Substitutions in an antibody Fv against a putative pre-16S rRNA nuclease

The target was a putative pre-16S rRNA nuclease from Desulfurobacteriaceae.

Target sequence: MKRVMALDVGFKKIGIAVSDPLLLTANPHSIIYRKSNKETFSKLLELIEKLDVGKIIIGIPISSEGKETKMAEKIKKFALKLDSFLKERGKKIEIVFIDESYSSLEAKELCRFLGKTEKEEIDDIAAALMLKEWLKVSTMY

Starting Fv, numbered sequentially along each chain: VH: QVQLVQSGAEVKKPGASVKVSCKASGYTSSSYIIHWVRQAPGQGLEWMGYIRISDGKTKYNEKFKGKATMTSDTSASTAYMELSSLRSDDTAVYYCARANVRRVLTLDYWGQGTTVTVSS VL: DIVMTQSPSTLSASVGDRVTITCKASQSIAILLAWYQQKPGKAPKLLISDITRLQSGVPSRFSGSGSGTEFTLTISSLQPDDFATYFCQQSLSDSWTFGQGTKLEIK

The two are predicted to dock like this:
């Protein structure tokens, strides 16, 4: 089976997590520091091909606050541009959106438990927690 | 099975207010995002906004700011929508609907609707 | 707001007919389009998400297609249960909008 990749998309960084091929585990993988969309999408394409990814899940914040509303719009636009980029290169990768707010809080709590600073190197952990939750809901069916 | 059960029909006079409830049941997840959608008689669907039941965070369609107030009761798994200063053109069926937990940008379960009639 | 325009507003058809309903967006919404079915006196029911993805339990005679700004819902062979009003909906913007609806009536 193809792996599932999760993205925690920020203004400057993208946290990446991937599943195993049997869709049983969610693993932090890496963090991409964003540059141009072309460079960023090319790095994602390399991972998608190397890891045989078939689905991408992307977290969006659900909030009434203006800052989070604007972030949700930017994440949607990023994902749709990524979709176009992949389709132009013959990749049939399904992109789905999920509520990120739950996993972001859990990631901060996990970092606190492990003694890590809350802001450092948690983007891939946040992505992994989103992926873990998504896989759990999927197997409940 | 997830079910959304709404409160019963209401008949109100202009200037009054009404509070519609939407209770989620048959689901053990702690997080519901409930959207409100209205349908005036013979008309289409109009998105009003949403609330996340777990923390009460909301987003309103600008058209309904000042008219609608969304609240939640986390322990009762219930969303509420209050309409204030009712006018005859607020007469409609008001639906609640759940955001799909795996595809948050779609509405997979809908309540039965609550008819609000505003007449003198 | 992103305006969603459906055509036709009303469509008369017979059991067994193939029908197509069109939805146009005032700007690109990429893949963020859903279709809903509503029968008289009932709540809407989700049929299709992301242009083409059938919701669980939706008959395979329903299909969606399109991209960007123009989308179609197709019913390959109408059944009596399919006479209803159909709405498209965009979720790209943070203010969601529905099309005005297409009423599918028995001829």
């Amino acid at each position: 089976m193809k792996r599932v990749m999760a993205l925690d998309v920020g203004f400057k960084k993208i946290g990446i997590a991937v599943s195993d091929p049997l869709l049983l585990t969610a693993n932090p993988h890496s963090i991409i520091y964003r540059k141009s969309n072309k460079e960023t999408f090319s790095k994602l394409l390399e991972l998608i091909e190397k890891l045989d990814v078939g689905k991408i899940i992307i977290g969006i914040p659900i909030s009434s606050e203006g800052k989070e509303t604007k972030m949700a719009e930017k994440i949607k636009k990023f994902a749709l541009k990524l979709d176009s980029f992949l389709k132009e290169r013959g990749k049939k990768i399904e992109i789905v959106f999920i509520d990120e707010s739950y996993s972001s809080l859990e990631a901060k709590e996990l970092c606190r438990f492990l003694g890590k600073t809350e802001k450092e190197e948690i983007d891939d952990i946040a992505a992994a927690l989103m992926l873990k939750e998504w896989l759990k809901v999927s197997t409940m069916y | 099975q997830v079910q959304l059960v709404q409160s019963g029909a209401e008949v109100k006079k202009p200037g009054a207010s009404v509070k519609v409830s939407c209770k989620a049941s048959g689901y053990t997840s702690s997080s519901y995002i409930i959207h409100w959608v209205r349908q005036a008689p013979g008309q289409g669907l109009e998105w009003m906004g949403y609330i996340r039941i777990s923390d009460g965070k909301t987003k309103y369609n600008e058209k309904f700011k000042g008219k609608a107030t969304m609240t939640s009761d986390t322990s009762a798994s219930t969303a509420y929508m209050e309409l204030s200063s009712l006018r005859s053109d607020d007469t409609a069926v008001y639906y609640c609907a759940r955001a799909n937990v795996r595809r948050v940008l779609t509405l997979d379960y809908w309540g039965q609707g609550t008819t609000v009639t505003v007449s003198s | 707001d992103i305006v969603m325009t459906q055509s036709p507003s009303t469509l008369s058809a017979s059991v067994g007919d193939r029908v197509t309903i069109t939805c146009k967006a005032s700007q690109s919404i990429a893949i963020l389009l859903a279709w809903y079915q509503q029968k008289p006196g009932k709540a809407p029911k989700l049929l299709i998400s992301d242009i083409t993805r059938l919701q669980s339990g939706v008959p395979s005679r329903f299909s969606g297609s399109g991209s960007g700004t123009e989308f179609t819902l197709t019913i390959s062979s109408l059944q009596p249960d399919d006479f209803a009003t159909y709405f498209c909906q965009q979720s790209l913007s943070d203010s969601w909008t529905f099309g005005q609806g297409t009423k599918l009536e028995i001829k």

All structures and binding outcomes here were predicted by computation, and none was tested experimentally.

Step 1. Heavy p.Arg102Trp replaced a CDR-H3 arginine that lay against target Trp134, Val137 and Ser138. According to the structural model, the substitution sharply decreased binding, and it was dropped. No reliable pose emerged, possibly because this helical surface could not accommodate a rigid indole in place of a flexible chain.

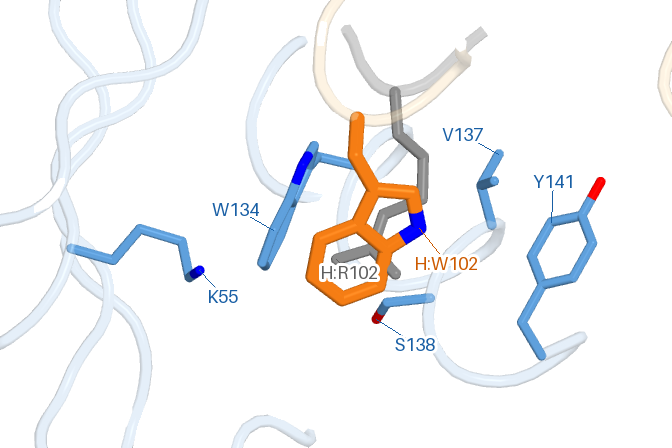
Heavy p.Arg102Trp is shown with the old side chain gray, the new one orange, and target residues including Trp134, Val137 and Ser138 blue. Throughout, dashed lines are the polar contacts of just the one model drawn; the text counts only contacts that most of the models share.

Step 2. Heavy p.Ser31Lys lengthened a CDR-H1 residue that only grazed target Asp99. The variant was predicted to bind better and became the parent. Lys31 rested on target Tyr102 and hydrogen-bonded to its backbone. Heavy Tyr27 also gained contacts with target Glu133 and Val137, and heavy Lys57 formed a salt bridge with target Glu68. Lysine's reach and polar tip probably helped, although these other contacts may have contributed.

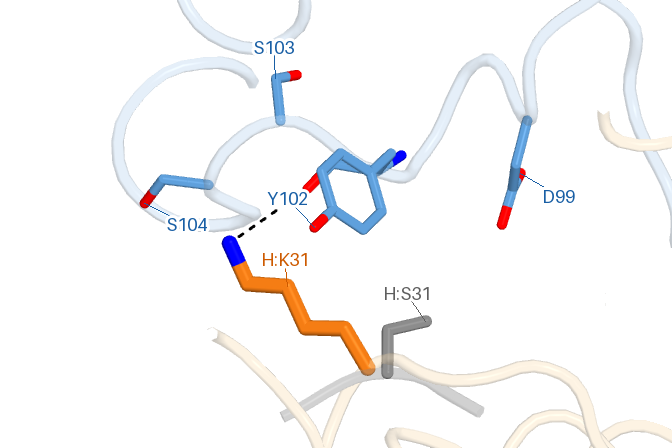
Heavy p.Ser31Lys is shown with target Asp99 and Tyr102.

Step 3. Heavy p.Lys31Trp exchanged the lysine touching target Tyr102 for a large aromatic residue. Computed binding was far worse than that of the parent, so lysine stayed. The variant could not be placed with confidence, suggesting that tryptophan was too broad for the site.

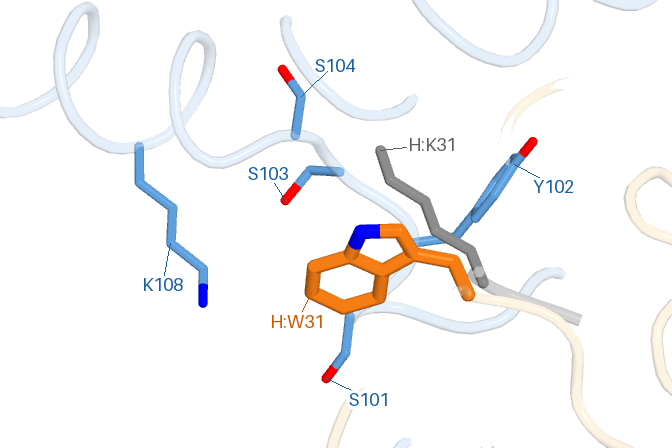
Heavy p.Lys31Trp is shown near target Ser101, Tyr102 and Lys108.

Step 4. Heavy p.Arg102Gln replaced an arginine that now hydrogen-bonded to the backbone of target Trp134 and touched that residue, Val137, Ser138 and Tyr141. With glutamine, the modelled binder held the target about as firmly, and the parent was retained. Gln102 hydrogen-bonded to target Trp134 and Ser138 and still met Val137. A flexible polar chain apparently sufficed without a positive charge.

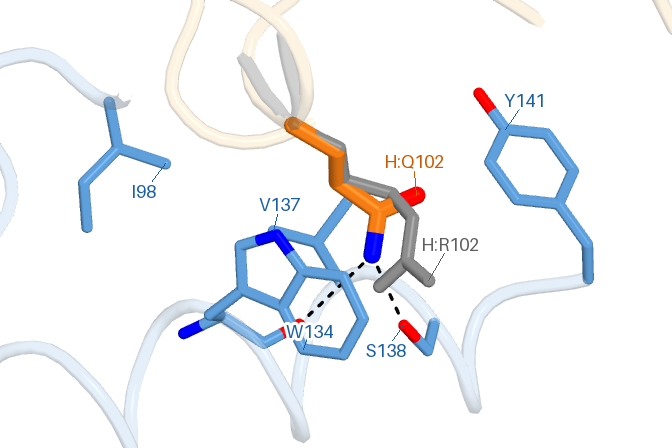
Heavy p.Arg102Gln is shown beside target Trp134, Val137, Ser138 and Tyr141.

Step 5. Light p.Ser91Tyr enlarged a CDR-L3 serine whose backbone hydrogen-bonded to target Lys76. According to the prediction, the substitution greatly decreased binding, and it was discarded. No dependable pose was obtained, so contacts could not explain the loss. Tyrosine can make the same backbone bond, but its bulk may have distorted the loop.

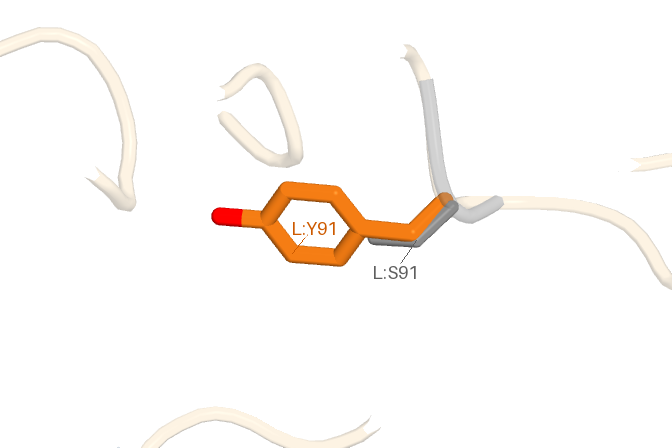
Light p.Ser91Tyr is laid onto the parent's pose, with no target residue near enough to draw.

Step 6. Light p.Ile31Phe altered a CDR-L1 residue resting on target Leu80. The variant was predicted to bind better and was carried forward. Phe31 kept that contact and reached target Asp83 and Phe97, while light Leu32 also met Phe97. The ring probably covered this largely hydrophobic patch more fully, outweighing losses that included the hydrogen bond between heavy Tyr27 and target Glu133.

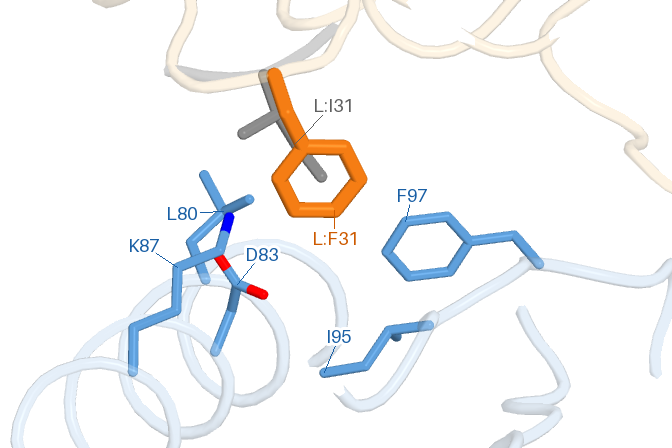
Light p.Ile31Phe is shown with target Leu80, Asp83 and Phe97.

Step 7. Heavy p.Val104Trp replaced a CDR-H3 valine that nestled against target Ile60, Phe97 and Ile98 and shared a backbone-to-backbone hydrogen bond with Phe97. Predicted binding fell far below that of the parent, and valine stayed. The complex had no trustworthy pose. With the backbones so close, there was probably too little room for an indole.

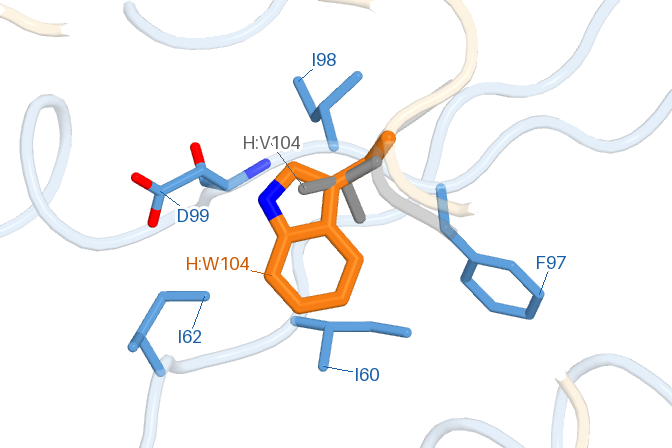
Heavy p.Val104Trp is shown among target Ile60, Phe97 and Ile98.

Step 8. Heavy p.Leu105Val shortened a side chain touching target Ile60, Lys76 and Phe97. With valine, the modelled binder held the target less firmly, so leucine was kept. Val105 met only target Phe97, suggesting that leucine's length was needed to span the patch.

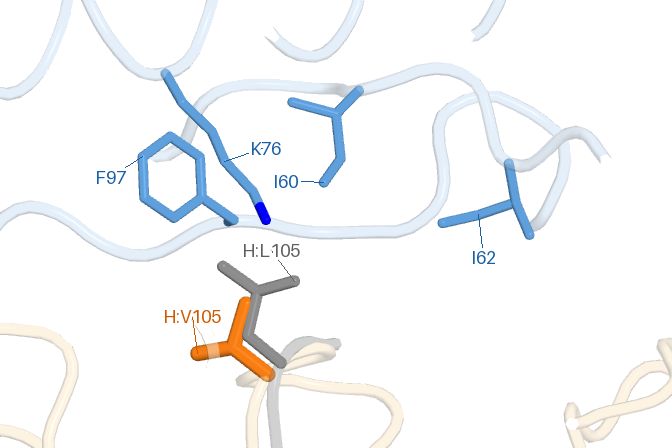
Heavy p.Leu105Val is shown with target Ile60, Lys76 and Phe97.

Step 9. Heavy p.Arg52Ser replaced a CDR-H2 arginine that formed a salt bridge with target Asp99 and a hydrogen bond with target Ser101. According to the structural model, binding was essentially unaffected, and the parent stood. Ser52 made no persistent contact, heavy Tyr27 left target Val137 and Met140, and light Asp94 gained packing with target Glu73. The salt bridge may have contributed little once the cost of shedding water was paid.

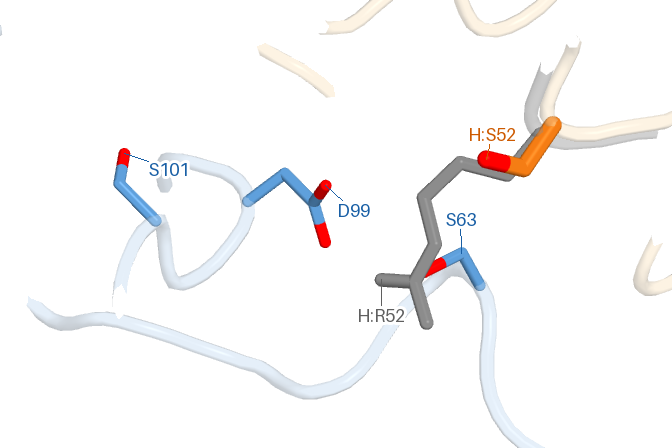
Heavy p.Arg52Ser is shown near target Ser63, Asp99 and Ser101.

Step 10. Heavy p.Val104Ile added a carbon to the valine lying against target Ile60, Phe97 and Ile98. The variant was predicted to bind about as well and was not adopted. Ile104 preserved those contacts and the backbone bond and reached target Asp99, while heavy Leu105 lost target Ile60. The gain and loss plausibly cancelled.

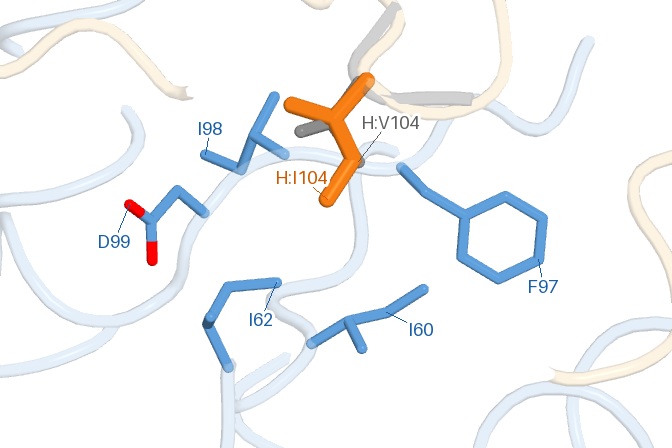
Heavy p.Val104Ile is shown beside target Ile60, Phe97, Ile98 and Asp99.

Step 11. Light p.Phe31Leu replaced the ring touching target Leu80, Asp83 and Phe97. Computed binding was worse than that of the parent, so phenylalanine remained. Leu31 met target Leu80 and Asp83 but missed Phe97, as isoleucine had, which suggested that reaching it mattered. Heavy Lys57 also lost its salt bridge with target Glu68, and heavy Tyr27 left target Val137.

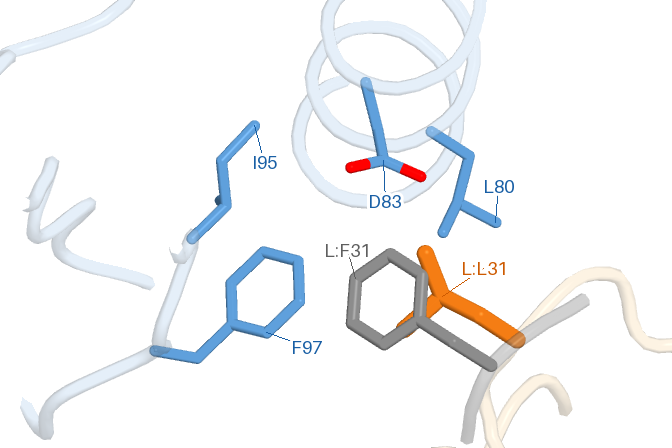
Light p.Phe31Leu is shown with target Leu80, Asp83, Ile95 and Phe97.

Step 12. Heavy p.Arg102Phe replaced the arginine that hydrogen-bonded to target Trp134 and lay along Val137 and Ser138. With phenylalanine, the binder was predicted to hold the target less firmly, and arginine stayed. Phe102 touched those residues and target Tyr141 but made no hydrogen bonds, and heavy Val101 lost target Val137. Aromatic packing seemed a poor exchange for the polar bonds of arginine or glutamine.

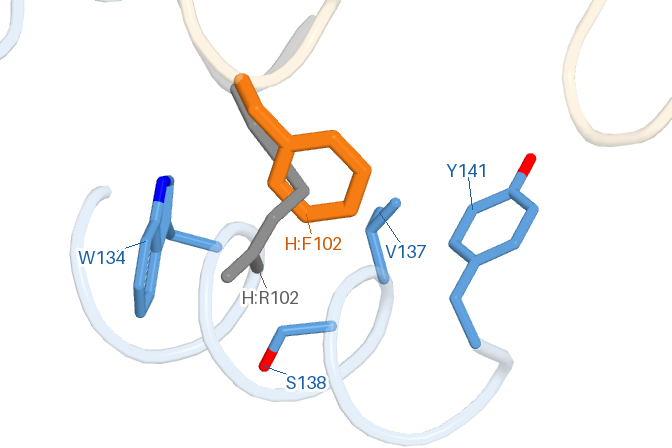
Heavy p.Arg102Phe is shown near target Trp134, Val137, Ser138 and Tyr141.

Step 13. Heavy p.Val104Phe put a ring where valine met target Ile60, Phe97 and Ile98. According to the model, the substitution severely decreased binding, and it was rejected. Phe104 kept the backbone bond and added target Ile62 and Asp99, but heavy Arg102 lost its bond to the backbone of target Trp134, and heavy Tyr27 lost target Val137. The extra bulk probably displaced neighboring parts of the interface.

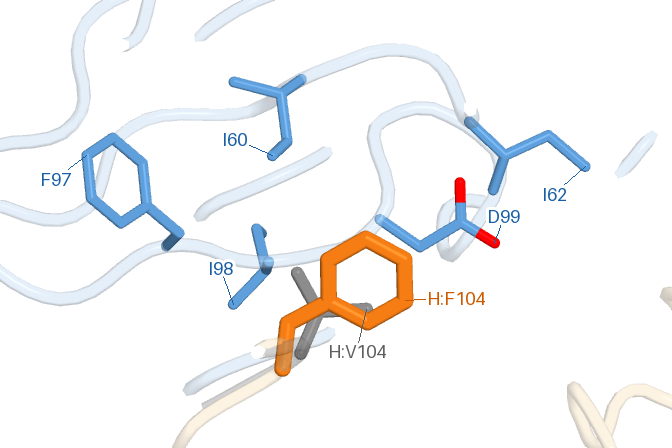
Heavy p.Val104Phe is shown among target Ile60, Ile62, Phe97 and Asp99.

Step 14. Light p.Ala30Gly removed a CDR-L1 methyl group from a residue touching target Leu80. The variant was predicted to bind better and became the parent. Gly30 only brushed target Leu80, while light Leu32 gained target Lys76. The contacts did not fully explain the gain, though glycine may have let the loop settle more favorably.

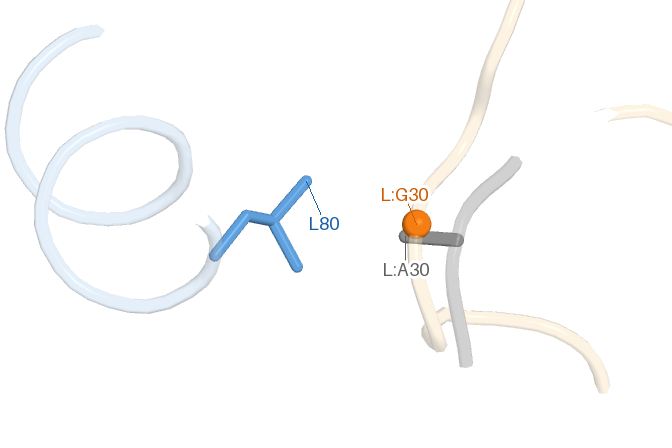
Light p.Ala30Gly is shown beside target Leu80.

The best design combined heavy p.Ser31Lys with light p.Ala30Gly/p.Ile31Phe. It had a confidently modelled interface and was predicted to bind far better than the starting Fv.

Final sequence: VH: QVQLVQSGAEVKKPGASVKVSCKASGYTSSKYIIHWVRQAPGQGLEWMGYIRISDGKTKYNEKFKGKATMTSDTSASTAYMELSSLRSDDTAVYYCARANVRRVLTLDYWGQGTTVTVSS VL: DIVMTQSPSTLSASVGDRVTITCKASQSIGFLLAWYQQKPGKAPKLLISDITRLQSGVPSRFSGSGSGTEFTLTISSLQPDDFATYFCQQSLSDSWTFGQGTKLEIK

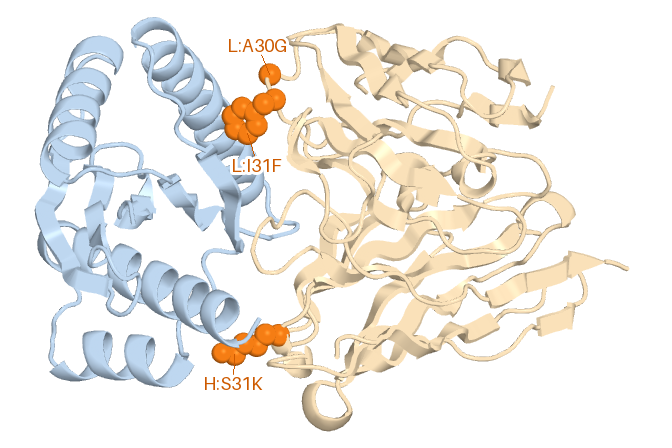
The final complex is shown with the target pale blue, the binder pale orange and the substituted side chains as orange spheres.

The predictions favored a hydrophobic core around target Ile60, Leu80 and Phe97. It called for valine or isoleucine at heavy 104, backbone-bonded to target Phe97, with leucine at heavy 105 and phenylalanine at light 31, flanked by light Gly30 and Leu32.

Around that core, they favored flexible polar chains: arginine or glutamine at heavy 102 against target Trp134, and lysine at heavy 31, although that lysine was not among the final contacts. Heavy Arg52 appeared dispensable, while the salt bridges from heavy Arg103 and light Arg53 to target Glu94 went untested. The predictions disfavored shortening heavy 105 and placing the tested aromatic residues at heavy 31, 102 or 104 or light 91, even where a ring touched more of the target.